A nanobody against ribosomal protein uL30

The target is the bacterial large ribosomal subunit protein uL30: MAEAKTNQLKITQVRSTIGARWRQRESLRTLGLRKIRQSVIRDDTPQTRGLIATVHHLVQVEDA

The starting design is a 125-residue nanobody: EVQLVESGGGLVQPGGSLRLSCAASGFTFSTNSIAWFRQAPGKEREGVSGITISSGTTYYADSVKGRFTISSDNAKNTVYLQMNSLRPEDTAVYYCARFIPTPDGILYPNLVLYWGKGTLVTVSS

Structure prediction before any mutation:
């Protein structure tokens, strides 16, 4: 049960997937990002942070 | 709301020391990572040092290794940057930042979740 305050992250795809490796494409898919300038809101969890790290040069993040 | 309040900036002679402080609120301090970035006039913001609070893991840019030390006081939700042996090229606005660390240990500005307002450090005779 999540009793702690969990910040939310706004994750925006800022570069295309052209030339991206399959793991990077898969991480974007898991985040729900499919195209440039698309943004998603996700909970700030270790799992989400791991996905962001995998695609760090394709996205920009901020507190939502 | 997230807040990062920097303090401790000022004017110091080359070779001198300063200690910067960053008081954090609005997020769970113990599970987060806090970094210092700096921006000199006409240059891009660059990562200086960071710390992952839960593990105590520290990060340093090559240009500051051995001169700067990052630490935290978890009871006060505060991160410190002890800057020793300061050089004129260290002159910049220093920003406290909440960030997402990567395994390569590099401080990426695009992974900064929140930027503080900055504190000016001037190293000049």
């Amino acid at each position: 049960m999540a009793e702690a305050k969990t910040n939310q992250l706004k994750i925006t795809q800022v570069r295309s997937t052209i030339g991206a490796r399959w793991r990077q494409r898969e991480s974007l898919r898991t985040l729900g990002l499919r195209k440039i300038r698309q943004s998603v809101i996700r909970d700030d969890t270790p799992q989400t942070r791991g996905l962001i790290a995998t695609v760090h040069h394709l996205v920009q993040v901020e507190d939502a | 709301e997230v807040q990062l309040v920097e303090s401790g900036g000022g004017l110091v002679q080359p070779g001198g020391s300063l200690r910067l402080s960053c008081a954090a609120s609005g997020f769970t301090f113990s599970t987060n990572s806090i970094a210092w970035f700096r921006q000199a006039p006409g240059k891009e913001r660059e990562g200086v040092s960071g710390i992952t609070i839960s593990s105590g893991t520290t990060y340093y840019a090559d240009s500051v290794k051995g001169r700067f030390t990052i630490s935290s006081d978890n009871a006060k939700n505060t991160v410190y940057l002890q800057m020793n042996s300061l050089r004129p090229e260290d002159t910049a606005v220093y920003y406290c930042a909440r960030f997402i660390p990567t395994p390569d240990g590099i401080l990426y500005p695009n992974l900064v979740l929140y930027w503080g307002k900055g504190t000016l450090v001037t190293v000049s005779s």

All structures and binding outcomes here come from computational prediction, and none is measured in an assay. Numbering runs sequentially along each chain, with no antibody scheme.

The starting design sits mainly on its CDR3 loop. Binder I100, T102, Y108 and L111 rest against a helical face made of target R49, I52, A53 and H56. Binder N110 and L113 run along the target strand from V59 to D63, and binder R98 forms salt bridges with target D44 and D63. From CDR1, G26 hydrogen-bonds to target N7, and N32 to target R49. This design is the first lead, and each round modifies the current lead.

Round 1. The substitution is L to Y at position 111 in CDR3, where leucine packs against target H56. It is predicted to impair binding severely. The variant has no reliable pose, which suggests that a large aromatic ring does not fit beside the helix.

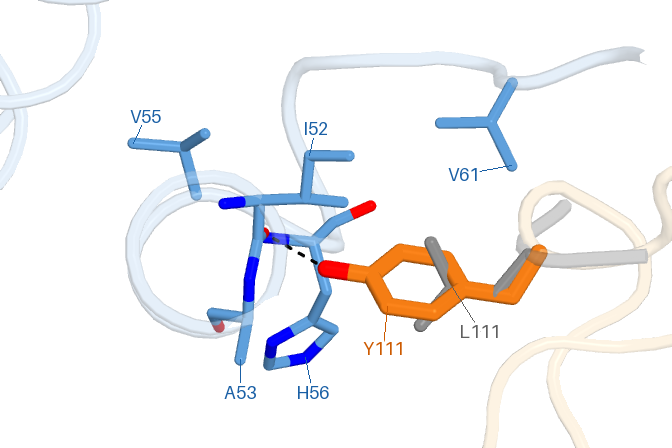
L to Y at position 111 near target I52, H56 and V61, with the old side chain gray, the new one orange and target residues blue. Only one of the repeated predictions is pictured each time, with dashes for its possible hydrogen bonds; the text follows the consensus of the predictions, so the two can differ.

Round 2. The substitution is N to S at position 110 in CDR3. The asparagine hydrogen-bonds to the backbone of target H56 and V59, while its own backbone pairs with target V61. The predicted outcome is a loss of binding. No dependable pose emerges, perhaps because serine is too short to bridge the backbone groups that the amide reaches.

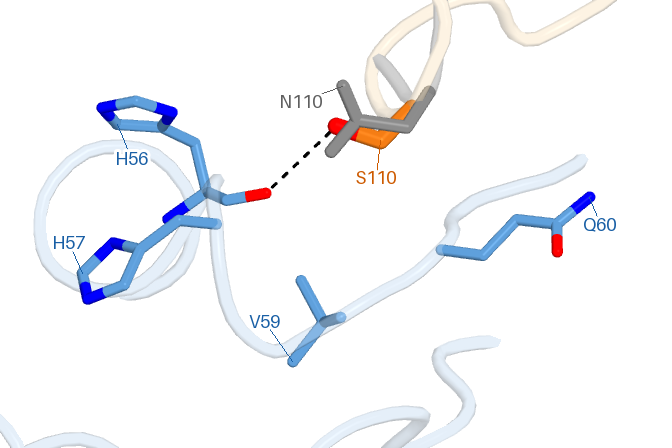
N to S at position 110, with target H56, H57, V59 and Q60.

Round 3. The substitutions are F to T at position 27, F to W at position 99 and Y to Q at position 108. Binder F27 grazes target N7, F99 grazes target R49, and Y108 packs on target H56. Think of the set as a major downgrade to predicted binding. The pose becomes uncertain. Removing the ring against H56 could matter, but no single substitution can be blamed.

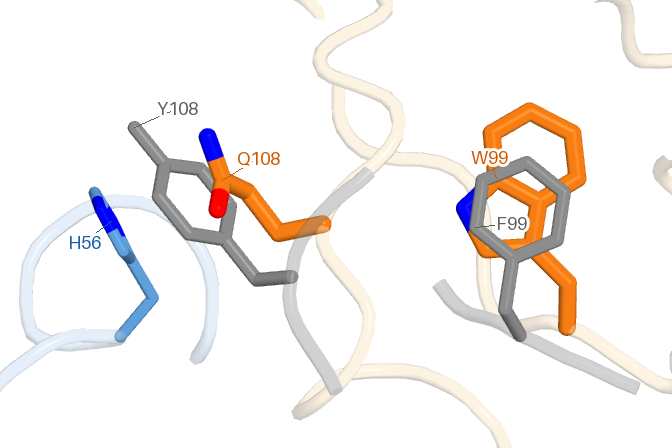
Y to Q at position 108 and F to W at position 99, with target H56.

Round 4. The substitution is I to A at position 100 in CDR3, where isoleucine lies against target R49 and I52. If you make this change, predicted binding drops sharply. The variant finds no convincing placement. A methyl group likely leaves bare the greasy patch formed by I52 and the carbon stem of R49.

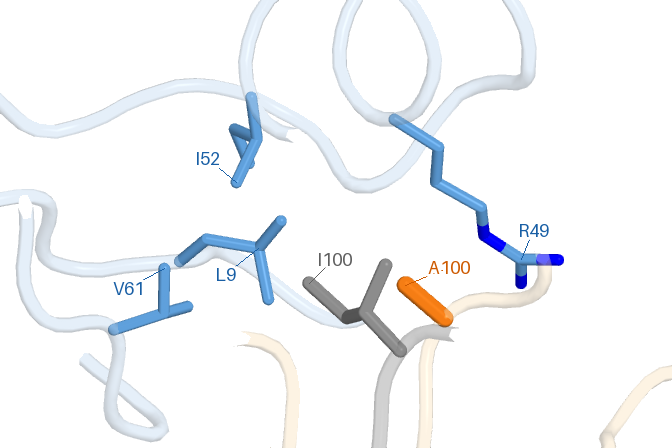
I to A at position 100, with target L9, R49, I52 and V61.

Round 5. The substitution is L to S at position 113 in CDR3. Leucine packs on target L9, V61 and E62 and shares a backbone hydrogen bond with target D63. The change is predicted to improve binding, and the variant becomes the current lead. Serine keeps the E62 contact and the backbone bond. Binder I100 now reaches target V61, and the T31 backbone bonds to target R49. Binder R98 moves away from the like charge of R49, though it loses target D44, and binder G26 releases target N7. A small polar residue may let the loop settle better along this acidic stretch.

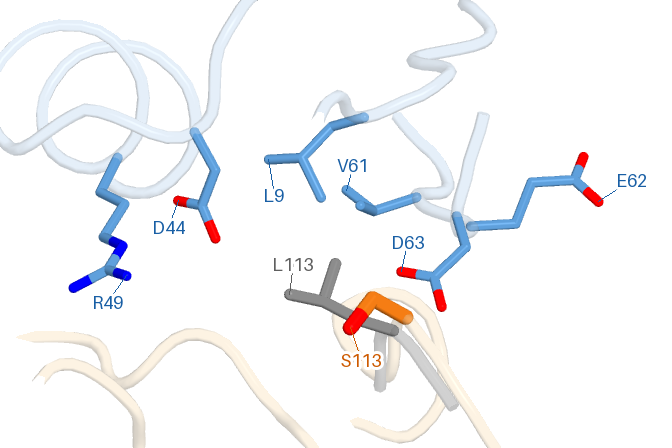
L to S at position 113, with target L9, V61, E62 and D63.

Round 6. The substitution is T to L at position 102 in CDR3, where threonine sits on target A53 and H56. The computed outcome is a large loss of binding, so T102 stays. Leucine touches the same residues, and binder I100 slips off target V61. The contacts explain little, though threonine's compact shape may suit this spot on the helix.

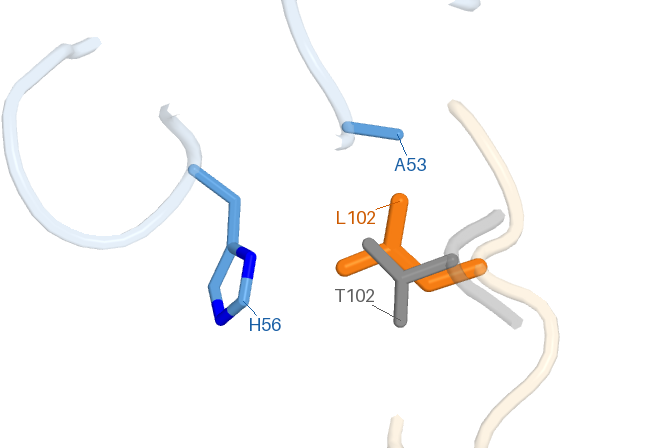
T to L at position 102, with target A53 and H56.

Round 7. The substitution is N to S at position 32 in CDR1. In the current lead, this asparagine only brushes target D44 and R49. Think of it as a roughly neutral change for predicted binding, and it is not kept. Serine makes no lasting contact. Binder R98 regains target D44 and S113 adds a hydrogen bond to target D63, while T31 loses its bond to target R49. These shifts may cancel out.

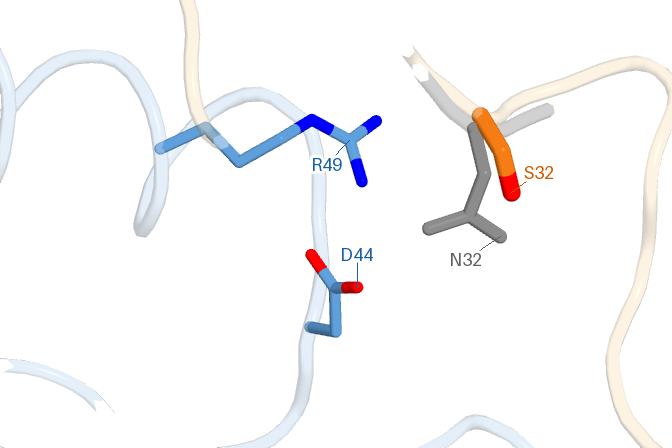
N to S at position 32, with target D44 and R49.

Round 8. The substitutions, all in CDR3, are Y to F at position 108, V to R at position 112 and Y to W at position 114. Binder Y108 rests on target H56, V112 skims target V61 and E62, and Y114 skims target D63. If you make all three, modelled binding falls steeply. No trustworthy pose remains. Extra bulk might disturb the pairing with the target strand, but the lost hydroxyl at 108 cannot be excluded.

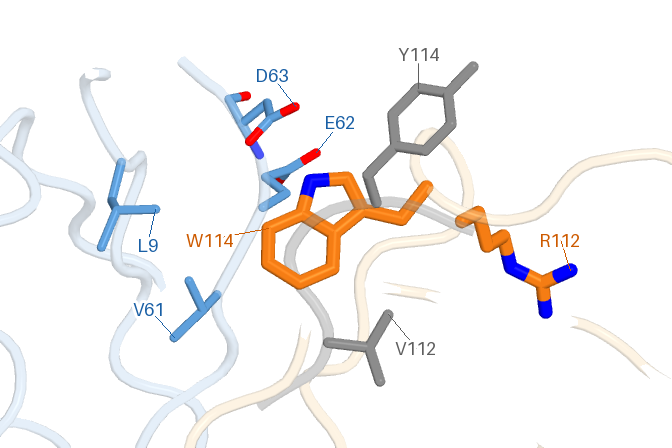
Y to W at position 114 and V to R at position 112, laid onto the earlier design's pose, with target V61, E62 and D63.

Round 9. The substitutions are P to W at position 101, T to N at position 102 and S to K at position 113. Binder P101 lightly touches target A53, T102 packs on target A53 and H56, and S113 lies along target E62 and D63. Together the substitutions are expected to impair binding badly. The placement is unresolved. Replacing proline could reshape CDR3, although either of the other changes could also be responsible.

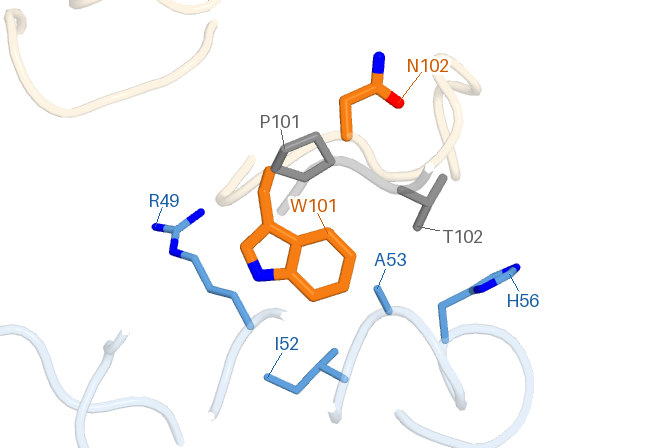
P to W at position 101 and T to N at position 102, with target R49, I52, A53 and H56.

Round 10. The substitutions are T to E at position 31, R to N at position 98 and T to E at position 102. The binder's T31 backbone bonds to target R49, R98 pairs with target D63, and T102 meets target A53 and H56. The expected outcome is a heavy loss of binding. There is no credible pose. Removing a positive charge and adding two negative ones plausibly suits this partly acidic site poorly, but the effects are not separated.

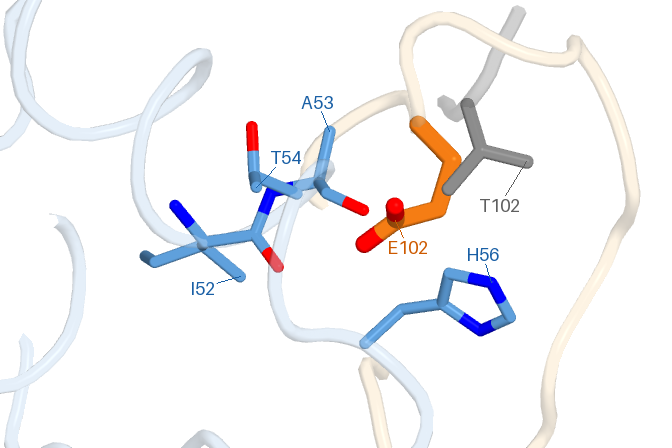
T to E at position 102, laid onto the earlier design's pose, with target I52, A53, T54 and H56.

Round 11. The substitution is L to V at position 111, where leucine leans on target H56. Think of it as a downgrade to predicted binding, so leucine stays. Valine touches target I52, H56 and V61, while binder I100 loses V61. Touching more residues need not mean a better fit. With both tyrosine and valine faring worse, the site seems to prefer leucine's size and shape.

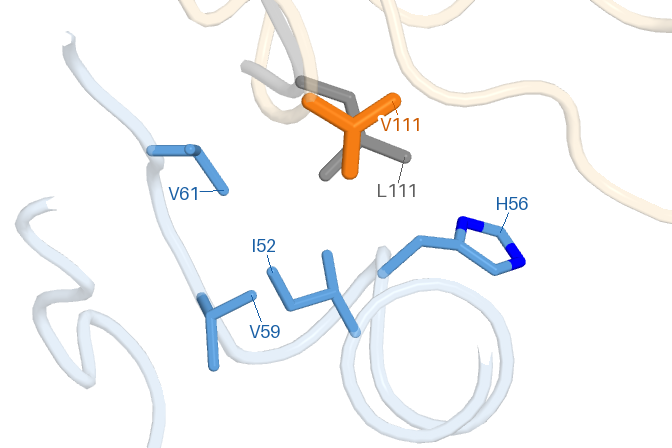
L to V at position 111, with target I52, H56, V59 and V61.

Round 12. The substitutions, all in CDR1, are F to V at position 27, T to N at position 31 and N to S at position 32. Binder F27 grazes target N7, the T31 backbone bonds to target R49, and N32 brushes target D44 and R49. If you make these changes, predicted binding goes up, and all three join S113 in the current lead. Binder V27 packs on target N7, N31 hydrogen-bonds to target R49 and the D44 backbone, and S32 has no stable contact. Binder V2 and R98 now pack on target D63, R98 regains target D44, and I100 leaves target V61. Since S32 alone is about neutral, the gain likely involves position 27, position 31 or both.

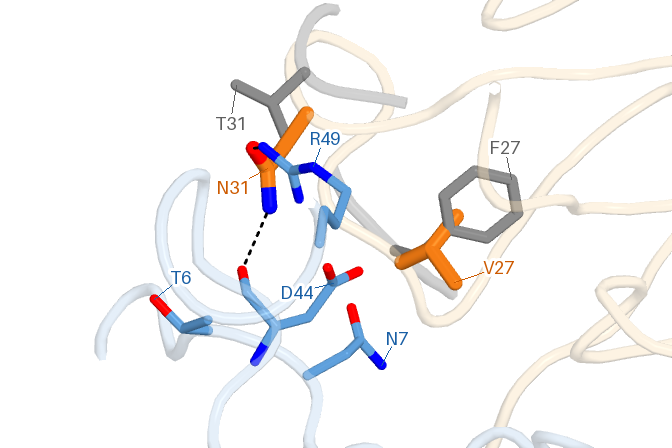
T to N at position 31 and F to V at position 27, with target T6, N7, D44 and R49.

Round 13. The substitutions are V to F at position 27, N to S at position 31 and S to I at position 113. Binder V27 meets target N7, N31 bonds to target D44 and R49, and S113 packs on target E62 and D63, hydrogen-bonding to the latter. The set is predicted to weaken binding and is dropped. Binder F27 has no steady contact, and S31 hardly reaches target R49. Binder I113 packs on target L9 and D63 but keeps only the backbone bond. Binder R98 loses D63 and sits near R49 again. New packing by binder I100 and N110 apparently cannot offset the thinner polar network.

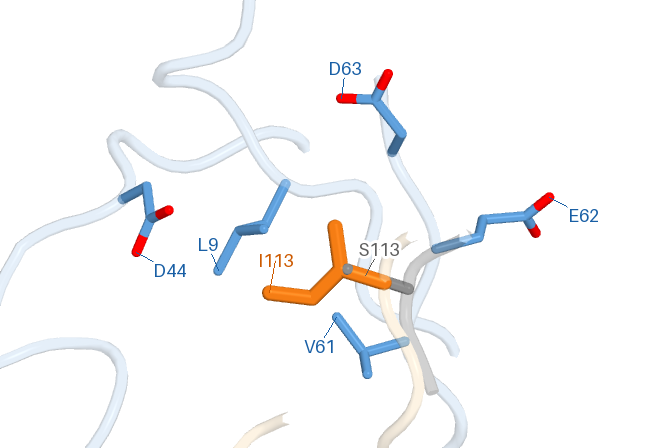
S to I at position 113, with target L9, V61, E62 and D63.

Round 14. The substitutions are G to S at position 26, I to F at position 100 and T to S at position 102. The binder's G26 backbone again bonds to target N7 in this lead, I100 covers target R49 and I52, and T102 covers target A53 and H56. The predicted outcome is a large loss of binding. The pose is unreliable. Altering both branched side chains on the helix may spoil the fit, though losing glycine's flexibility could contribute.

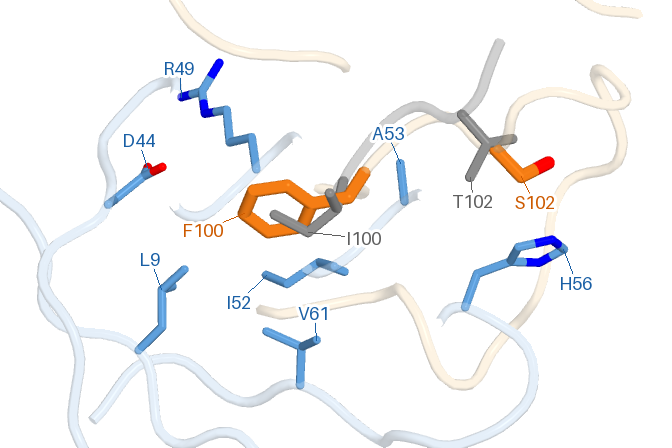
I to F at position 100 and T to S at position 102, with target R49, I52, A53 and H56.

Round 15. The substitutions are V to I at position 27, N to R at position 110 and Y to W at position 114. Binder V27 rests on target N7, N110 bonds to the target backbone at H56, V59 and V61, and Y114 skims target D63. Think of them as a severe downgrade to computed binding. No clear pose is found. Arginine may be unable to replace the short amide, which would agree with round 2, but it is not tested alone.

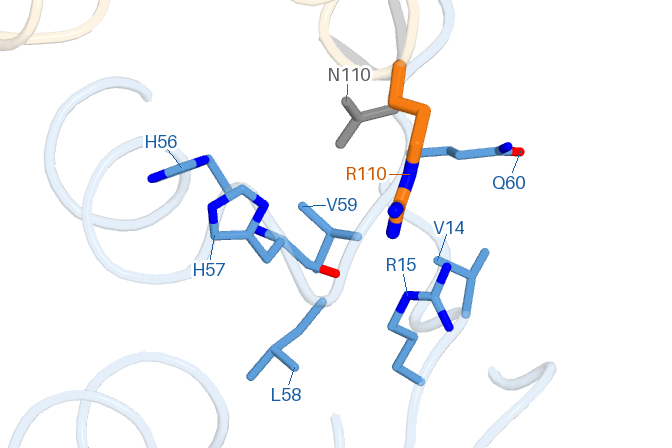
N to R at position 110, laid onto the earlier design's pose, with target H56, V59 and Q60.

Round 16. The substitution is R to K at position 98 in CDR3. Arginine forms salt bridges with target D44 and D63 and also packs on D63. If you make this swap, predicted binding goes down a long way. Lysine keeps the salt bridges, and binder I100 regains target V61, but neither K98 nor binder V2 packs on D63. Charge alone seems insufficient, and arginine's broad, flat guanidinium group may fit the aspartates better.

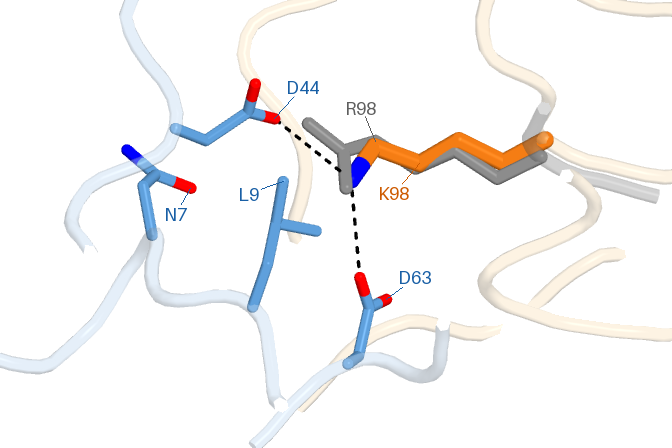
R to K at position 98, with target N7, L9, D44 and D63.

The best design overall is the lead from round 12, carrying V27, N31, S32 and S113. It is predicted to bind far better than the start, with moderate confidence in the modelled interface.

Its sequence is: EVQLVESGGGLVQPGGSLRLSCAASGVTFSNSSIAWFRQAPGKEREGVSGITISSGTTYYADSVKGRFTISSDNAKNTVYLQMNSLRPEDTAVYYCARFIPTPDGILYPNLVSYWGKGTLVTVSS

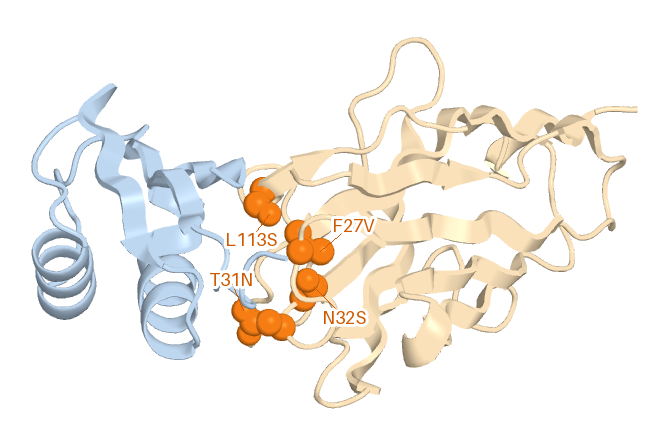
The final complex, with the target pale blue, the binder pale orange and side chains that differ from the start as orange spheres.

Against the target helix at R49, I52, A53 and H56, the predictions favor a closely fitted set of binder side chains: isoleucine at 100, threonine at 102 and leucine at 111. Tyrosine at 108 also covers H56, though it is never changed alone. Along the target strand, they favor asparagine at 110 for backbone hydrogen bonds and a small polar serine at 113 beside E62 and D63. Target D44 and D63 call for arginine at binder position 98. In CDR1, the favored combination puts valine at 27 against target N7 and asparagine at 31 between target D44 and R49, while position 32 accepts either asparagine or serine.

The predictions argue against shrinking binder positions 100, 110 or 111, putting leucine at 102 or tyrosine at 111, and treating lysine as a stand-in for R98. Every combination that adds tryptophan to CDR3 also fares poorly, although tryptophan's own share of that is unknown.